Antibody mutations against a VapC family toxin

The target is a type II toxin-antitoxin system VapC family toxin from Candidatus Pacearchaeota archaeon: MEKVVRKICLDTDVLINMARDDSRTKEAIEAFDADFYTTTVNVFELWQGHRNGEETMELLEPLIKVGFDEKSAFTAGDIQRNLFNKGDVLDFRDLFIGAVCIRHDLELLTFNLKHFGRLKRFGLKLVRT

The starting antibody Fv, numbered sequentially along its heavy (H:) and light (L:) chains, is: VH: EVQLQQSGAELVKPGASVKLSCTASGFTITDHYIHWVKQRPEQGLEWIGRIYPGSGSTKYDPKFQGKATITADTSSNSAYLQLSSLTSEDTAVYYCSRSLGANALGYWGQGTLVTVSA VL: DIQMTQSPSSLSASLGGKVTITCKASQDVLIWLAWYQHKPGKGPRLLIHYAKRLQPGIPSRFSGSGSGRDYSFSISNLEPEDIATYYCLQARGLPTFGGGTKLEIK

Computed backbone of the complex, before any changes:
Amino acid sequence: MEKVVRKICLDTDVLINMARDDSRTKEAIEAFDADFYTTTVNVFELWQGHRNGEETMELLEPLIKVGFDEKSAFTAGDIQRNLFNKGDVLDFRDLFIGAVCIRHDLELLTFNLKHFGRLKRFGLKLVRT
Amino acid sequence: EVQLQQSGAELVKPGASVKLSCTASGFTITDHYIHWVKQRPEQGLEWIGRIYPGSGSTKYDPKFQGKATITADTSSNSAYLQLSSLTSEDTAVYYCSRSLGANALGYWGQGTLVTVSA
Amino acid sequence: DIQMTQSPSSLSASLGGKVTITCKASQDVLIWLAWYQHKPGKGPRLLIHYAKRLQPGIPSRFSGSGSGRDYSFSISNLEPEDIATYYCLQARGLPTFGGGTKLEIK
């Protein structure tokens, strides 16, 4: 049987903790045998808040970047319509990150499990740590 | 099929400049980083720099600032490496490479030999 | 600028044997490290990405490990086609190669 390669997307909070040399975050990443991704929404979040562009680019360069494309936009729209019809709304940035991960079959590594847990029923896979 | 075809060998004189080409097929260069790598006999591989042709953004190893200029032409789906003020230390094989969406250099051209000789 | 110290610079080993090559970074590169094979007359070949992630089509007798500043690359069950020079490349900062290891099979 051919081994299935895990595809792990690193959320913004994980990337920030990596930049701060957080040992828990580094240990988690070291434990995985996977390809590592982030989304262009995460790139936007890091870039808008950066204090040093060179350091931010160095944090992002090792990661495979995945864009918020047309199919991701339709996925995000379908999810938000469903949530709204049930009186529940998710922040657009978390919604868009989740939609990209669903569309590209990425597992999301995040410390924001409460918000992203709401996307599991739409197909989002969350990394257990 | 992803391919990178590099221009032919160059024999040049010290003090001159040379421009090497790397033409992509099987993908559109505007969507990827294109890297250049130098290989001198017995001295191993050295990363020169990269370009993201979609934006024109470049980055260089400080050792090659002022020596190397990386450009791209999206209409010909090609990237270029220009080397200036050539010396014997510039005699090497030069490779272009496409990343796999990160700094993993997964696809490589065949290399271009540059010989700097009086 | 992150410097990579690769050891040894050359190796000689027997067919069917195992060899191990190491790279030490001047600073923490986490797991953003790759291993390449380079044969004369050809472009380098990516073997391993993210320290231990074997590329598609690369035999399982190639392996990588390590984290932080210390990384290892091994080839087991050596075959004649493994004669090559091997390089690590750190990809956390501006990419830098290790000095290379020339492998010969006796």

All structures and binding outcomes here are computer predictions based on a modelled interface, not measurements.

1. Q: L:Y50 lies against target D35 and F36 and hydrogen-bonds to the backbone of F36 and P62, while L:R53 touches V5 and forms a salt bridge with D35. What does L:Y50F/L:R53Y do? A: It scores far below the starting design, which remains the running best. No reliable pose emerges. Losing the hydroxyl, the positive charge or both may be responsible.

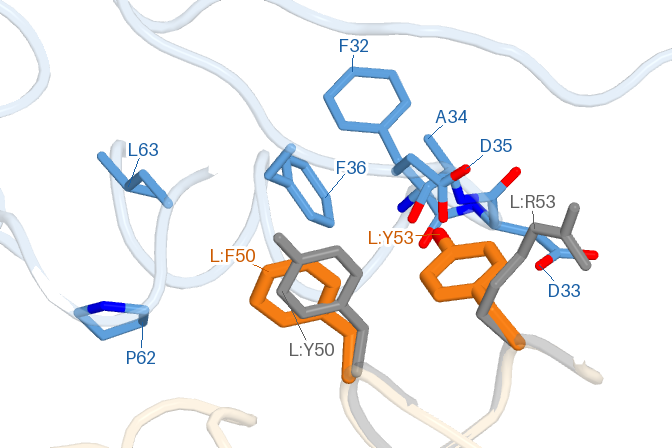
L:Y50F/L:R53Y overlaid on the earlier pose near D35, F36 and P62, with old side chains gray, new ones orange and target residues blue. Here and below, any dashes link polar atoms that lie close in one sampled model; the discussion ignores those that don't recur across predictions.

2. Q: What happens when L:R53G alone removes the side chain that meets target V5 and D35? A: The design is predicted to bind worse than the running best. Its placement is uncertain, but this single mutation suggests that arginine's reach and charge are useful beside D35.

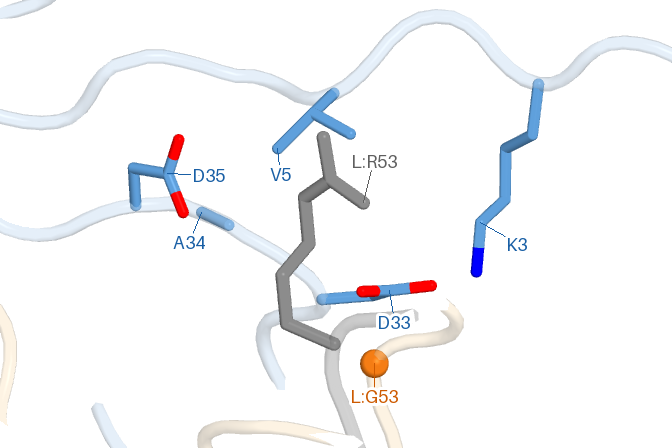
L:R53G near target V5, D33 and D35.

3. Q: L:I31 rests on target I29, E30 and F36, and L:A91 grazes P62. How does L:I31M/L:A91L fare? A: The calculation strongly disfavors it. The model cannot settle on a pose. The longer side chains may crowd the interface, though their effects cannot be separated.

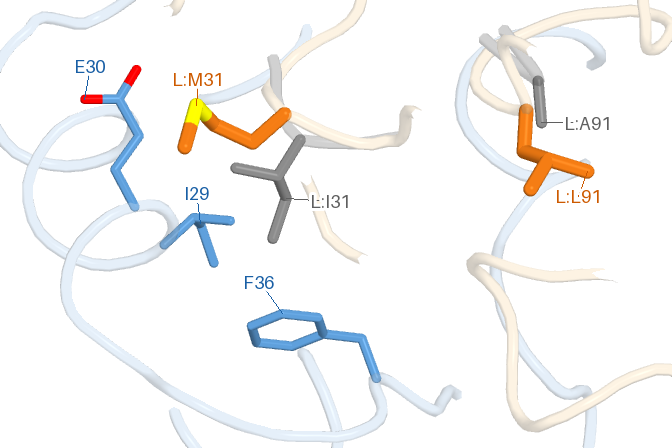
L:I31M/L:A91L with target I29, E30 and F36.

4. Q: L:D28 pairs with target K26 but sits near the like-charged D21, and L:R53 pairs with D35. What follows from L:D28E/L:R53V? A: Affinity is expected to fall sharply. There is no dependable pose to inspect. Valine cannot form a salt bridge, which fits design 2, but the longer acid at L:28 may also contribute.

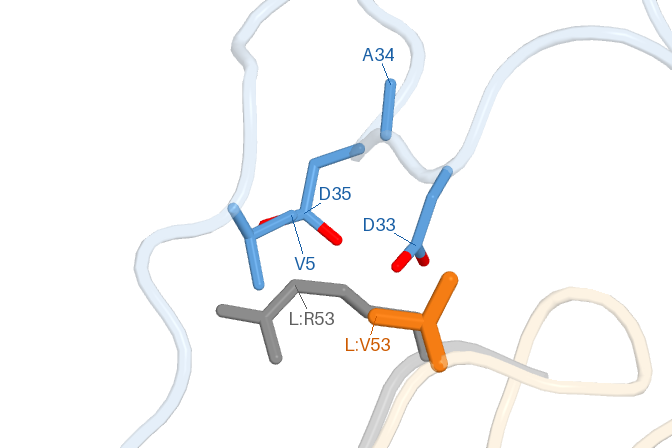
L:R53V near target V5, D33 and D35.

5. Q: H:N103 lightly contacts target E61, and L:R53 meets V5 and D35. How does H:N103Q/L:R53F compare with the running best? A: It is far inferior by the score, and its binding geometry is unresolved. An aromatic ring probably cannot replace arginine beside an acid, although the glutamine's share is unknown.

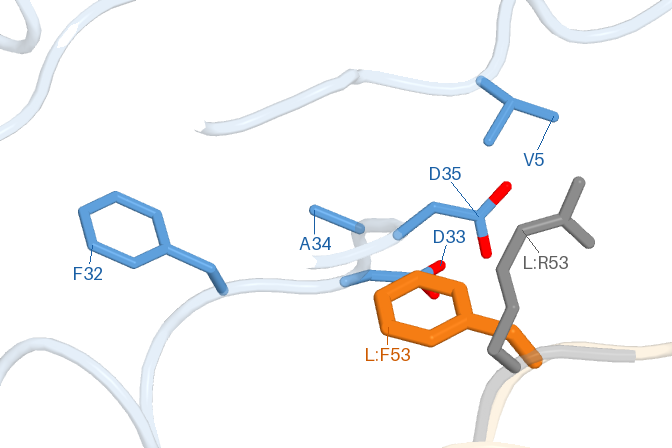
L:R53F overlaid on the earlier pose near target V5, D33 and D35.

6. Q: L:L30 nestles among target M18, K26, I29 and E30, while L:Y50 contacts D35, F36 and P62. What is the effect of L:L30Y/L:Y50M? A: The design scores below the running best and has no convincing pose. Tyrosine may be too bulky at L:30, or methionine may poorly replace the ring and hydroxyl at L:50.

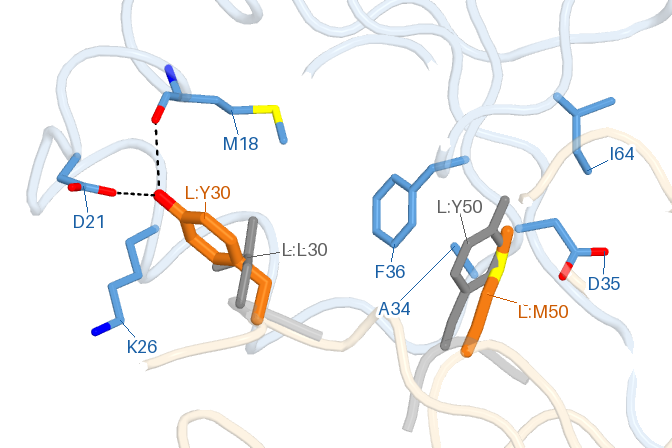
L:L30Y/L:Y50M with target M18, K26, D35 and F36.

7. Q: H:G101 skims target L63 and I64, and L:I31 covers I29, E30 and F36. What does H:G101L/L:I31R do? A: It is predicted to bind much worse, so the starting design is still the running best. The complex cannot be modelled confidently. Arginine may be costly to bury against I29 and F36, or leucine may not fit the heavy-chain loop.

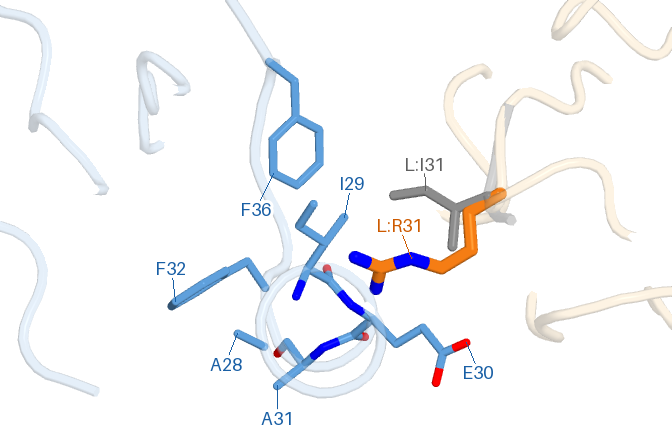
L:I31R overlaid on the earlier pose near target I29, E30 and F36.

8. Q: H:G101 only brushes target L63 and I64, as L:A91 does P62. How does H:G101P/L:A91G fare? A: It scores far above the starting design and becomes the running best. H:P101 now sits against I64, while L:G91 keeps a faint contact with P62. Elsewhere, H:Y33 meets E61, and new salt bridges join H:K59 to E58 and L:R53 to D33. Proline may stiffen CDR-H3 while adding nonpolar contact, and glycine may make room, but neither is tested alone.

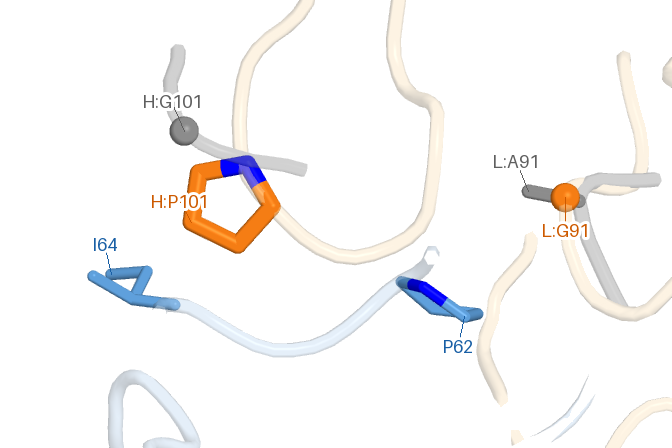
H:G101P/L:A91G with target P62 and I64.

9. Q: H:R50 forms a salt bridge with target E61, and H:A102 shares a backbone hydrogen bond with P62. What does H:R50K/H:A102V do to the running best? A: It is expected to reduce affinity greatly. Lysine still pairs with E61, but valine only grazes P62 and I64, without the hydrogen bond. H:N103 gains contact with P62, and H:K59 loses E58. The branched valine may displace the loop, though lysine could share the blame.

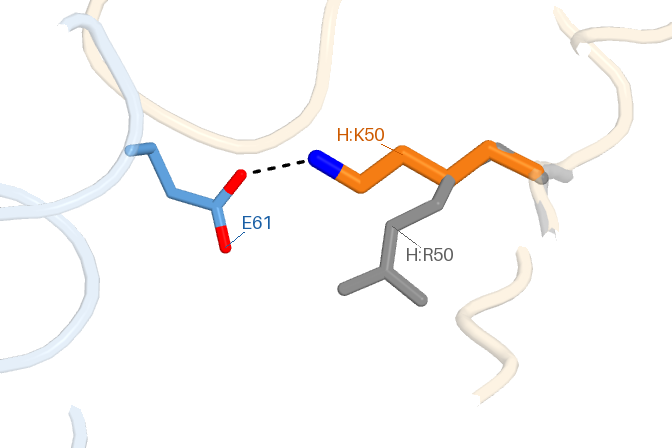
H:R50K beside target E61.

10. Q: H:T30 has no consistent target contact, whereas H:Y33 leans on target E61. What comes of H:T30D/H:Y33F? A: The design falls far below the running best by the score, with no trustworthy pose. Added negative charge may be unwelcome near this acidic surface, or the tyrosine hydroxyl may matter. The contacts do not decide between these.

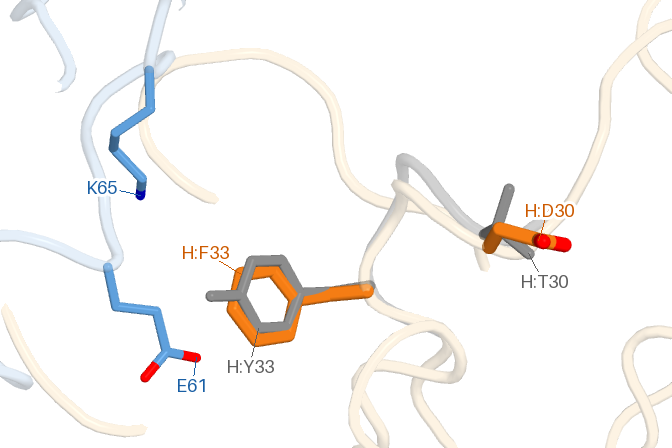
H:T30D/H:Y33F overlaid on the earlier pose near target E61 and K65.

11. Q: In the running best, H:N103 rests on target E61, and L:W32 spans M18, P62 and L63. How does H:N103T/L:W32F compare? A: It is strongly disfavored by the calculation. Threonine hardly reaches E61, and phenylalanine retains only P62. H:Y33 also loses its packing with E61, and L:R53 with V5. The changed side chains probably fill the interface less completely.

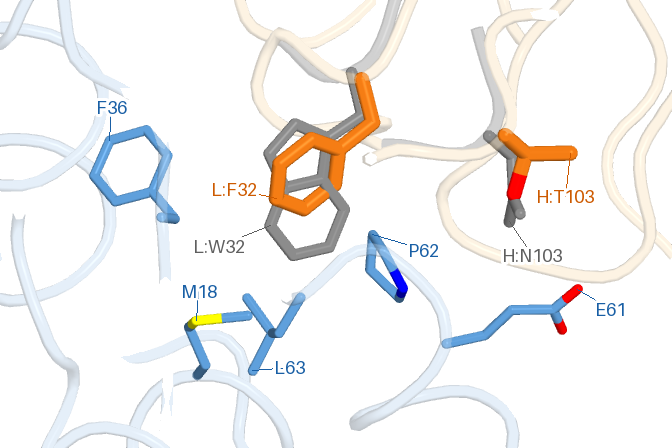
H:N103T/L:W32F with target M18, E61, P62 and L63.

12. Q: H:R50 and H:N103 both meet target E61, by a salt bridge and by packing respectively. What does H:R50K/H:N103D do? A: Predicted binding is much worse. Lysine keeps the bridge, but aspartate puts a negative charge beside E61. H:A102 gains packing with P62, while the contacts of H:Y33 with E61, H:K59 with E58 and L:R53 with V5 disappear. Repulsion is a plausible cause, yet H:R50K also appears in design 9 and may carry its own cost.

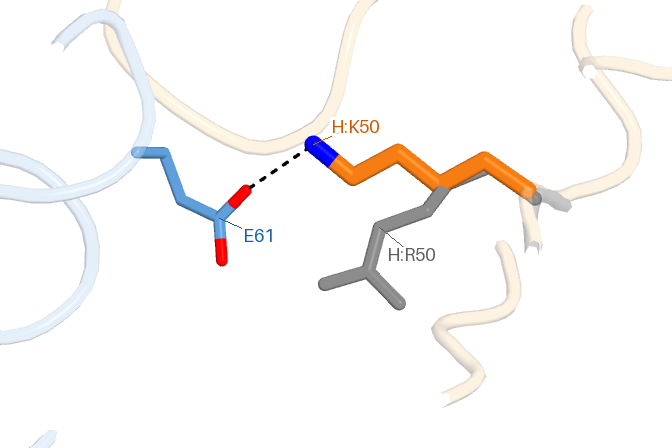
H:R50K with target E61.

13. Q: L:I31 now touches target E30, while L:Y50 lies on D35 and F36 and hydrogen-bonds to the F36 backbone. What is the result of L:I31E/L:Y50H? A: The design is far inferior to the running best by the score. Glutamate sits against the like-charged E30, and histidine makes only glancing contact with A34 and D35. Repulsion and the lost tyrosine contacts may both contribute.

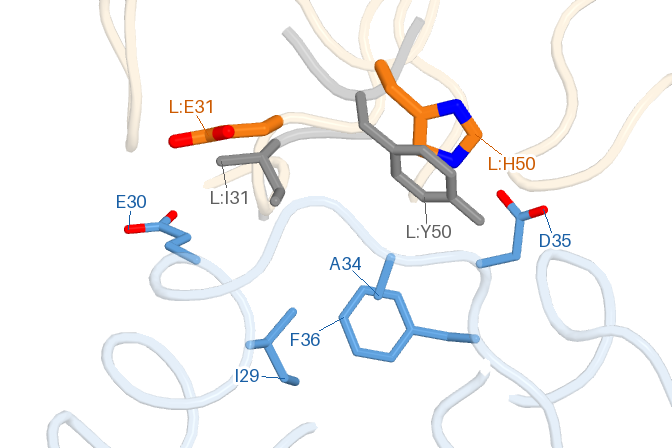
L:I31E/L:Y50H with target E30, A34, D35 and F36.

14. Q: Neither L:L94 nor L:P95, in CDR-L3, holds a stable contact with the target. How does L:L94P/L:P95R fare? A: It is predicted to bind better and becomes the running best. L:P94 brushes target E58, and L:R95 forms a salt bridge with E61 as H:R50 gives up its own. H:K59 switches from E58 to E54, H:N103 gains P62, L:L30 gains E30, and L:Y50 loses D35. Since one bridge to E61 replaces another, the benefit may lie in a reshaped loop.

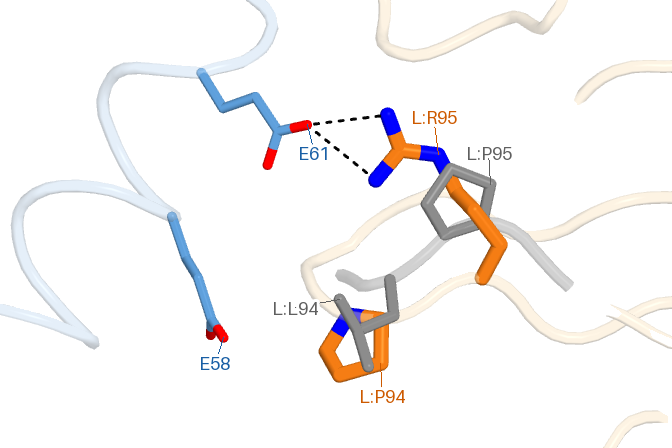
L:L94P/L:P95R with target E58 and E61.

15. Q: L:R95 pairs with target E61. What happens when L:R95P restores the original proline while L:P94 stays? A: The design scores about level with the running best, which keeps L:R95. The restored proline has no lasting target contact, but H:R50 regains E61, H:K59 regains E58, and L:L30 trades E30 for M18. H:N103 loses its packing with E61 and P62. Either arginine apparently can serve E61, which points to L:L94P as the likelier source of the gain in design 14.

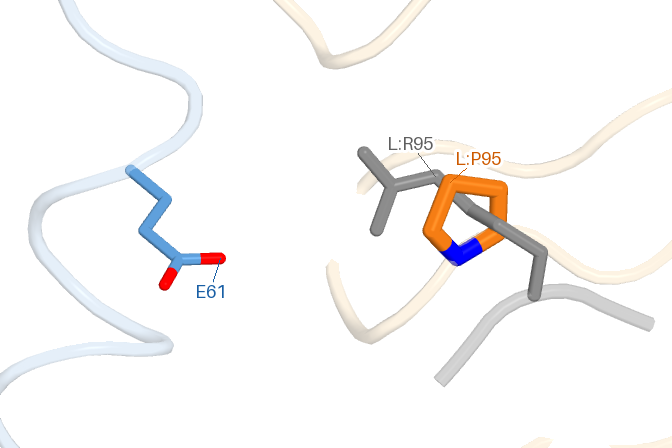
L:R95P beside target E61.

16. Q: H:A102 hydrogen-bonds through its backbone to that of target P62. What does H:A102G do? A: The calculation favors it, and it becomes the running best. The hydrogen bond persists, L:L30 gains M18, and L:Y50 no longer packs against F36. Dropping the methyl group may let the loop settle more easily against P62, consistent with the poor showing of the valine-containing design 9.

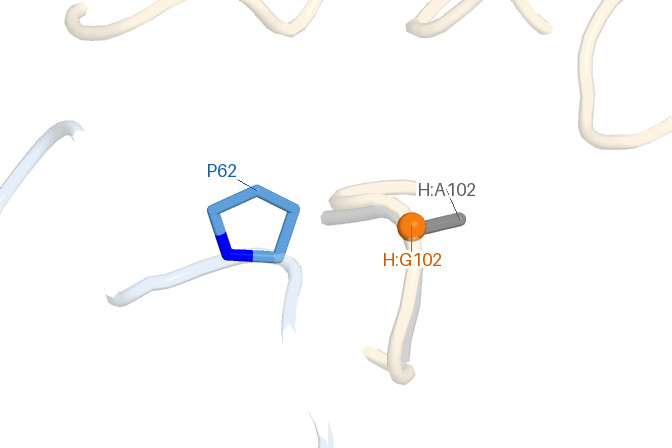
H:A102G beside target P62.

17. Q: H:Y33 lies against target E61, and H:P53 makes no regular target contact. What is the effect of H:Y33F/H:P53T? A: Predicted binding is essentially unchanged, and the running best stands. Phenylalanine still meets E61, while threonine finds no steady partner. The hydroxyl seems dispensable, which casts suspicion on H:T30D in design 10, although the surrounding sequence differs.

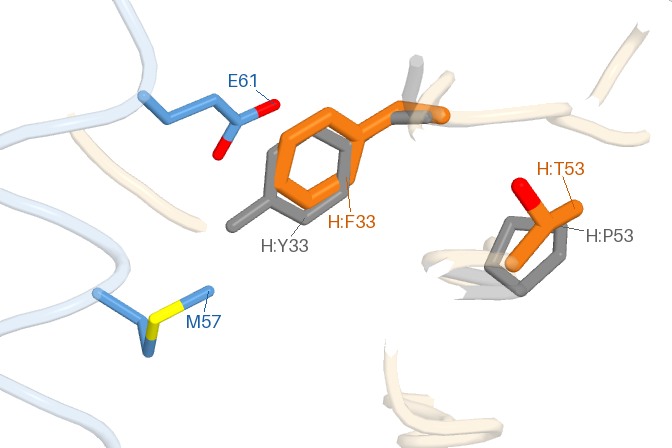
H:Y33F/H:P53T with target M57 and E61.

The overall best is design 16, which carries H:G101P/H:A102G/L:A91G/L:L94P/L:P95R and is predicted to bind far better than the start, with a confidently modelled interface. Its sequence is: VH: EVQLQQSGAELVKPGASVKLSCTASGFTITDHYIHWVKQRPEQGLEWIGRIYPGSGSTKYDPKFQGKATITADTSSNSAYLQLSSLTSEDTAVYYCSRSLPGNALGYWGQGTLVTVSA VL: DIQMTQSPSSLSASLGGKVTITCKASQDVLIWLAWYQHKPGKGPRLLIHYAKRLQPGIPSRFSGSGSGRDYSFSISNLEPEDIATYYCLQGRGPRTFGGGTKLEIK

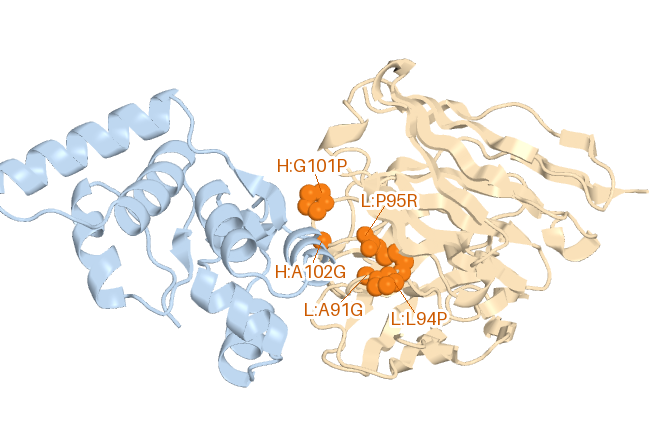
The whole final complex, with the target pale blue, the binder pale orange and side chains that differ from the start as orange spheres.

Against this target, the predictions favor positive side chains facing its many acids: L:R53 at D33 and D35, L:R92 at D21, H:K59 at E54, and an arginine at E61 from either L:95 or H:50. L:D28 supplies the opposite charge for target K26. They also favor nonpolar packing, with L:L30 at M18, L:I31 at I29 and F36, the large ring of L:W32 at P62, H:Y52 at M57, and an aromatic ring at H:33 against E61.

Around target E61, P62 and I64, the preferred CDR-H3 has proline at H:101, glycine at H:102 making a backbone hydrogen bond, and neutral asparagine at H:103. Glycine at L:91 and proline at L:94 accompany it in the best design.

The calculations disfavor removing L:R53. On the less certain evidence of paired mutations, they also disfavor acids at L:31, H:30 or H:103, larger side chains at L:30, L:91 or H:102, longer ones at L:31, a smaller ring at L:32, and lysine at H:50. Every design that replaces L:Y50 scores lower too, so tyrosine remains the favored choice there, even though its contacts fade in the final model.